The target is a sensor histidine kinase from Dehalococcoides.

Target sequence, possibly a single domain: MKLTGMSAELTTDKTAPIPKPVAEVLYRIFHEAIWNAQRHSKASHIDVILKIVENGVRLAVIDDGCGFNLYKSLQSGKFGGLKSMRRRAELMGGSFNIESEIGKGTSIEVFIPFSVG

Starting nanobody, numbered sequentially along the chain: QVQLQESGGGLVQPGGSLRLSCIASGRTDFILIMGWFRQVPGKERTFVSGITDMPGATYYVNSVKGRFTISRDRAKNTVYLQMNSLKPEDTAVYYCAALYLLTAATYWGQGTQVTVSS

Computed backbone of the complex, before any changes:
């Protein structure tokens, strides 16, 4: 099913406390992802997925906008905050994945474990 | 926990306007998105509009673009939905929603009825 002209979709499944240091990192990453989507996208739809998983929390921000050339943006430094988002996730013991291609939108996924150790 | 209170619904003729308000209280730090959903009896809630803390980061379902405007008064912890050029198909119960990061949960208000009828 093709969902054009769509809204934001908010996906959660189970409720659990998220440690405040983890939430602070996710809050920053979320807003940086939104900022970059606004600057680089004419998206009509964004999916926000926030899920508790076995040992942490996963946040995904996915838009259907025009996307960008990820490789060139990393080389030029024009996609602001990307290195910062990845570093923040990795310092917490998590992972950060971004996929973007001209004409195909942008997908940012981050995982942060509940403990770093 | 987050508590949400809607107001502003009512009966209006086609082409009319209403302004919905949603006041957030309780633990309102770490709300990622606030927005509006609507529900017709017998169907699931569907997204109408959403807003984040980023300026200009607003979202709309296609059927309301150009007619509805979402806005926020951060000092009052209030989100508004200005609904213009209302049509009979906009008739529904409108729910305010907030995606709250500290519990990974979506919180909902009680709903406010909007009826567009001649």
């Amino acid at each position: 099913m093709k969902l054009t002209g769509m809204s934001a979709e908010l996906t959660t499944d189970k409720t659990a406390p998220i440690p405040k240091p983890v939430a602070e990192v996710l809050y920053r990453i979320f807003h940086e992802a939104i900022w970059n989507a606004q600057r680089h996208s004419k998206a009509s739809h964004i999916d926000v997925i926030l899920k508790i998983v076995e040992n942490g929390v996963r946040l995904a921000v996915i838009d259907d906008g025009c996307g960008f050339n990820l490789y060139k943006s990393l080389q030029s430094g024009k996609f602001g905050g990307l290195k910062s988002m990845r570093r923040r996730a990795e310092l917490m013991g998590g992972s950060f994945n971004i996929e973007s291609e001209i004409g195909k939108g942008t997908s940012i996924e981050v995982f942060i474990p509940f403990s770093v150790g | 926990q987050v508590q949400l209170q809607e107001s502003g619904g009512g009966l209006v003729q086609p082409g009319g306007s209403l302004r919905l308000s949603c006041i957030a209280s309780g633990r309102t730090d770490f709300i990622l998105i606030m927005g509006w959903f609507r529900q017709v009896p017998g169907k699931e809630r569907t997204f109408v509009s959403g807003i984040t803390d980023m300026p200009g980061a607003t979202y709309y379902v296609n059927s309301v673009k150009g007619r509805f405007t979402i806005s926020r008064d951060r000092a009052k912890n209030t989100v508004y939905l200005q609904m213009n050029s209302l049509k009979p198909e906009d008739t529904a119960v409108y729910y305010c929603a907030a995606l709250y990061l500290l519990t990974a949960a979506t919180y909902w208000g009680q709903g406010t009825q909007v009826t567009v009828s001649s």

All structures and binding effects here are computed predictions, not experimental measurements.

Problem: How does the starting nanobody respond to I33Y in CDR1 and L101I in CDR3?

Solution: The mutant is predicted to bind far worse. Originally, I33 rests against target L10, F30 and V48, and L101 against target A23, L26, Y27 and L50. A bulkier ring or altered branching could spoil these hydrophobic fits, but the mutant cannot be placed reliably, and neither replacement is tested alone. The starting design remains the current lead.

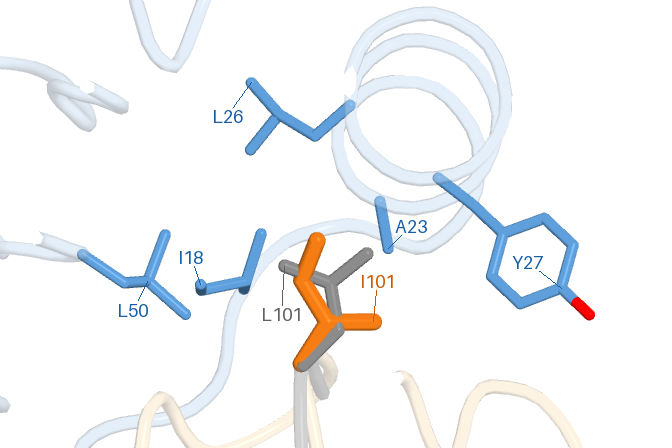
L101I near target A23, L26, Y27 and L50, with the old side chain gray, the new one orange and target residues blue. The close-ups each come from a single predicted structure, whose polar contacts are dashed; the description keeps to bonds found in a majority of the models.

Problem: What does L32R in CDR1 do on its own?

Solution: It is predicted to diminish binding sharply and is dropped. L32 lies against the rings of target Y27 and F30. No dependable binding geometry emerges with arginine, whose charge probably suits this aromatic patch poorly.

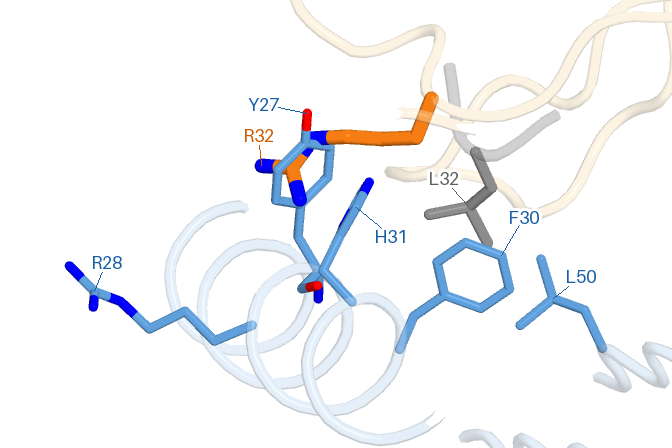
L32R overlaid on the earlier pose, near target Y27 and F30.

Problem: What follows from pairing Y59I in CDR2 with L102W in CDR3?

Solution: This mutant is predicted to bind better and becomes the current lead. Binder position 59 switches from target I46 to M6. W102 keeps the backbone hydrogen bond to target I18 and leans on K20 instead of A23, plausibly using lysine's hydrocarbon stem. Elsewhere, binder F37, M54 and T103 gain contacts with target L10, Y27 and T15, respectively, while binder F30 loses target K20. Either replacement could supply the benefit.

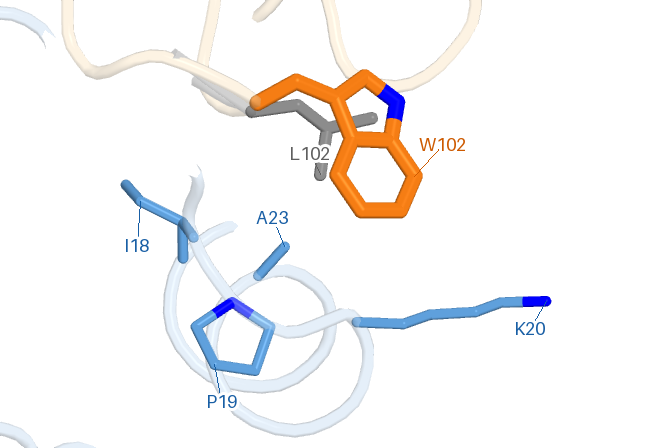
L102W beside target I18, P19, K20 and A23.

Problem: How do L99F and A105L, both in CDR3, affect the current lead?

Solution: Predicted binding is much worse, so neither is kept. L99 nestles against target L10 and L50, while A105 only grazes target T12 and T15. Both replacements add bulk, suggesting crowding, though the mutant's structure is too uncertain to confirm it.

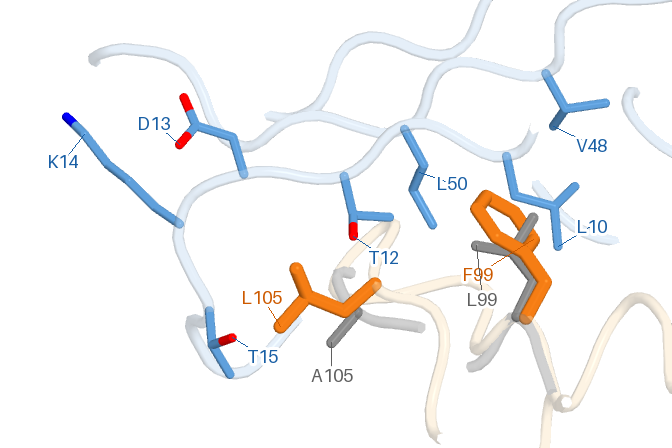
L99F and A105L overlaid on the earlier pose, near target L10, T12, T15 and L50.

Problem: What happens when CDR3 receives T103I and T106S?

Solution: The pair is predicted to diminish binding greatly and is discarded. T103 touches target T15 and pairs its backbone with target A16, while T106 has a backbone hydrogen bond to target T12. Such bonds could survive side-chain changes, and with no trustworthy mutant complex, the loss is unexplained.

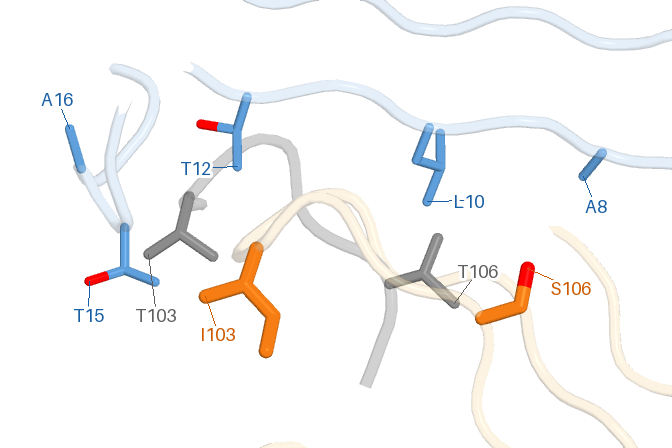
T103I and T106S with target T12, T15 and A16.

Problem: What is the effect of A104Y alone in CDR3?

Solution: The mutant is predicted to bind far worse, and alanine stays. Its methyl group sits against L50 and I52 on a target strand. Tyrosine yields no credible placement and is probably too large for this spot.

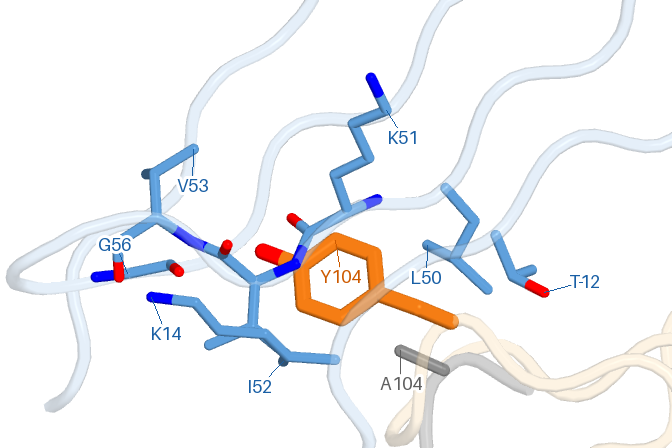
A104Y overlaid on the earlier pose, near target L50 and I52.

Problem: How does a mutant with T52S in CDR2 and L99G in CDR3 fare?

Solution: Its predicted binding falls steeply, and the current lead stands. T52 contacts target F30, and L99 contacts target L10 and L50. Both replacements remove nonpolar surface, and glycine may also loosen the loop, although the new contacts cannot be established.

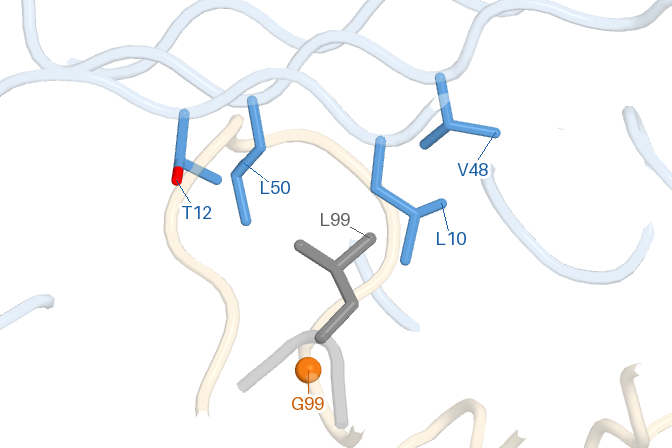
L99G overlaid on the earlier pose, near target L10 and L50.

Problem: What comes of L32E in CDR1 with T58S in CDR2?

Solution: Together they are predicted to diminish binding severely and are set aside. The mutant's position is unresolved. T58 merely brushes target L3 and Q38, whereas L32 covers target Y27 and F30. Charge beside those rings is again a plausible cause, though T58S may contribute.

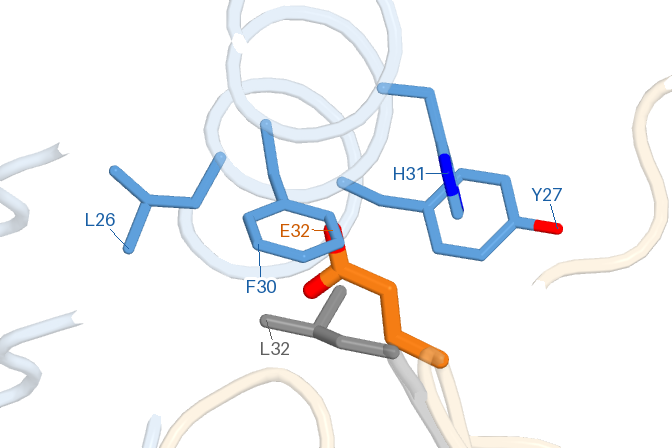
L32E overlaid on the earlier pose, near target Y27 and F30.

Problem: How does binding respond to P55D in CDR2 and T106I in CDR3?

Solution: The pair is predicted to boost binding, and both join the current lead. Binder position 106 trades its backbone hydrogen bond to target T12 for packing against L10 and T12, which seems to suit isoleucine. Position 55 stays peripheral, skimming target H31 instead of W35. Binder D53 gains a backbone hydrogen bond to target H31, while binder L99 loses target L10. The two replacements' contributions cannot be separated.

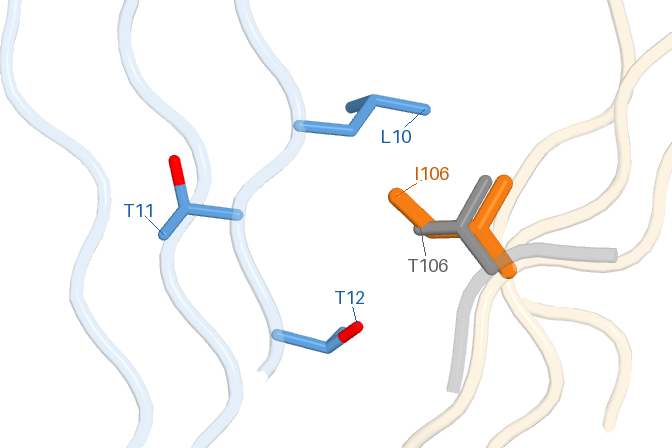
T106I beside target L10, T11 and T12.

Problem: What do D55Y in CDR2 and Y100L in CDR3 do together?

Solution: The mutant is predicted to bind worse and is not kept. Y55 settles against target H31 and W35, where aspartate hardly reaches H31. Binder position 100 loses its faint contact with target L50. These contacts do not readily explain the decline.

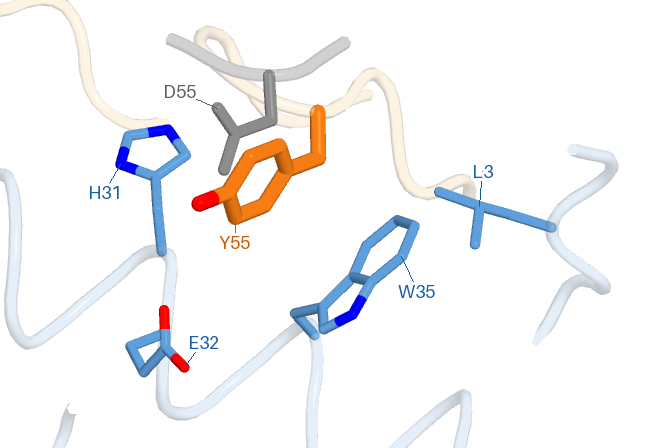
D55Y with target H31, E32 and W35.

Problem: What results from M54F in CDR2 plus A104V in CDR3?

Solution: Much worse binding is predicted, so both are dropped. M54 lies along target Y27, R28 and H31, with a backbone hydrogen bond to H31, and A104 meets target L50 and I52. A rigid ring or a branched side chain may fit poorly, but no reliable structure shows which.

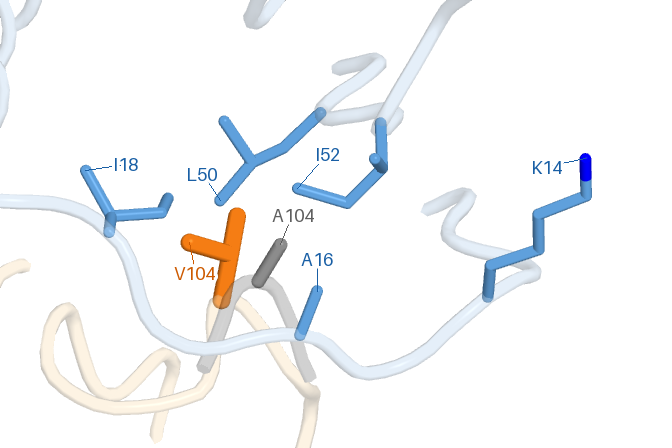
A104V overlaid on the earlier pose, near target I18, L50 and I52.

Problem: How does I59F in CDR2 compare with the current lead?

Solution: It is predicted to bind better and becomes the current lead. Isoleucine reaches only target M6, whereas phenylalanine also reaches A8, I34 and I46. The ring appears to fill a hydrophobic space between helix and strands, outweighing a lost backbone hydrogen bond between binder T58 and target Q38.

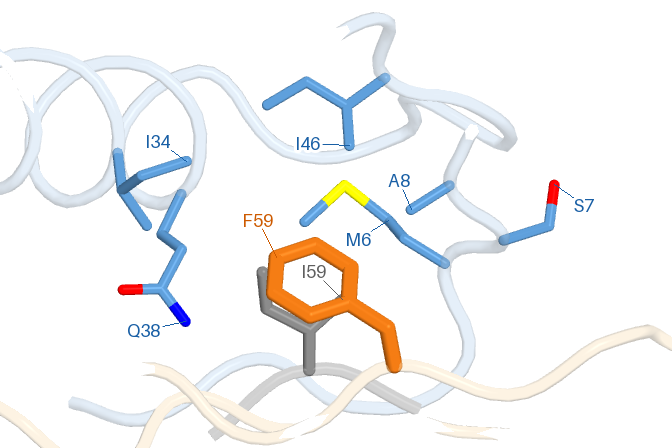
I59F among target M6, A8, I34 and I46.

Problem: What happens with F59L in CDR2 and A104W in CDR3?

Solution: They are predicted to diminish binding heavily and are discarded. Leucine removes the ring spanning target M6, A8, I34 and I46, while tryptophan replaces a methyl group beside target L50 and I52. Either lost packing or crowding could explain why no convincing complex emerges.

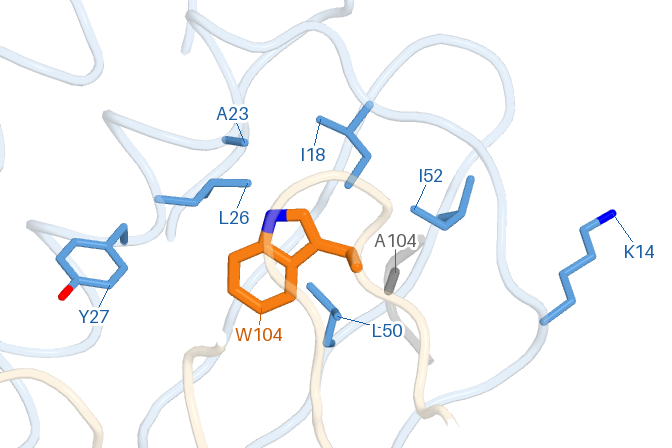
A104W with target I18, L26, L50 and I52.

Problem: Where do D53M in CDR2 and I106L in CDR3 leave binding?

Solution: The mutant is predicted to bind about equally well, and the current lead stays. M53 loses aspartate's hydrogen bond and most of its contact with target Y27. L106 keeps target L10 but loses T12. Binder D55 gains packing and a hydrogen bond with target H31 as binder M54 loses its backbone bond there, so gains may offset losses.

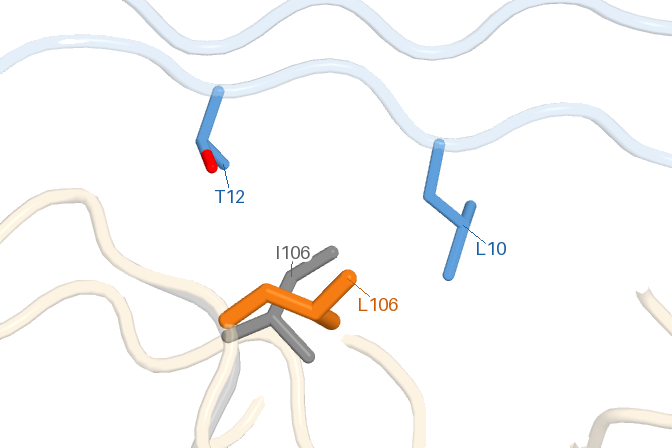
I106L beside target L10 and T12.

Problem: What is the outcome of binder F30V in CDR1 with T58F in CDR2?

Solution: This mutant is predicted to bind far worse and is set aside. Binder F30 spans A23, E24 and Y27 on the target helix, but valine retains only Y27. F58 rests on target L3, where threonine only skims K2 through G5. Reduced helix coverage is a likely cause, though it is not isolated.

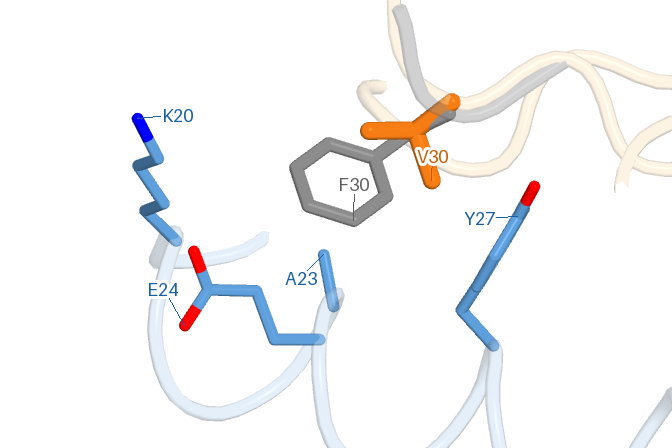
Binder F30V near target A23, E24 and Y27.

Problem: How do D53R in CDR2 and A105T in CDR3 fare?

Solution: They are predicted to diminish binding greatly, and neither is kept. D53 touches and hydrogen-bonds to target Y27, while A105 scarcely meets target T12 and T15. The D53M mutant tolerates losing that bond, so arginine's size or charge, or threonine's branching, seems more likely responsible. The new contacts are uncertain.

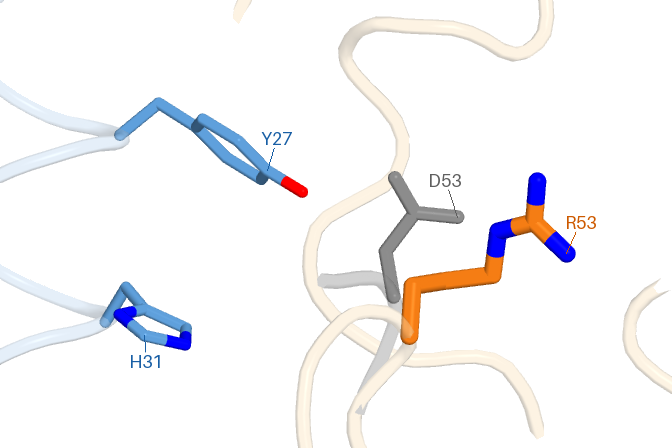
D53R beside target Y27 and H31.

The best design overall carries P55D, Y59F, L102W and T106I and is predicted to bind far better than the start.

Final sequence: QVQLQESGGGLVQPGGSLRLSCIASGRTDFILIMGWFRQVPGKERTFVSGITDMDGATFYVNSVKGRFTISRDRAKNTVYLQMNSLKPEDTAVYYCAALYLWTAAIYWGQGTQVTVSS

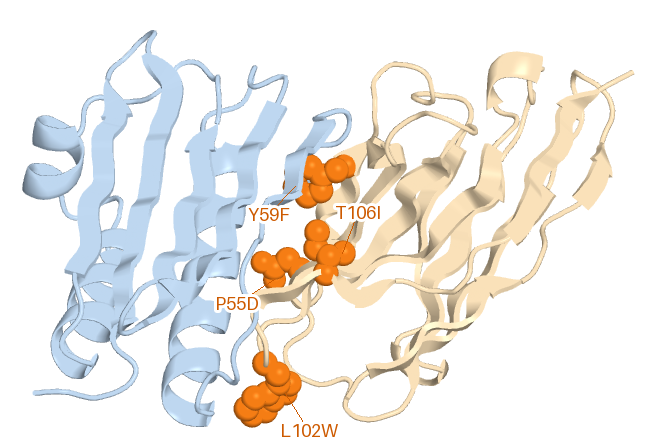
The final complex, with the target pale blue, the binder pale orange and side chains that differ from the start as orange spheres.

The predictions favor a largely hydrophobic binding face. Binder F30, L32, I33, T52, M54 and L101 cover the target helix around Y27 and F30, while L99 and a small A104 meet target L50. Phenylalanine at binder position 59 has the clearest individual support. W102 and I106 also appear suitable, though each arrives with another replacement. Backbone hydrogen bonds join binder Y60, W102 and T103 to target M6, I18 and A16, respectively.

The predictions disfavor charge at binder position 32 and bulk at 104. Less certainly, since the evidence comes from paired replacements, they also discourage shrinking binder F30 or F59 and resizing L99.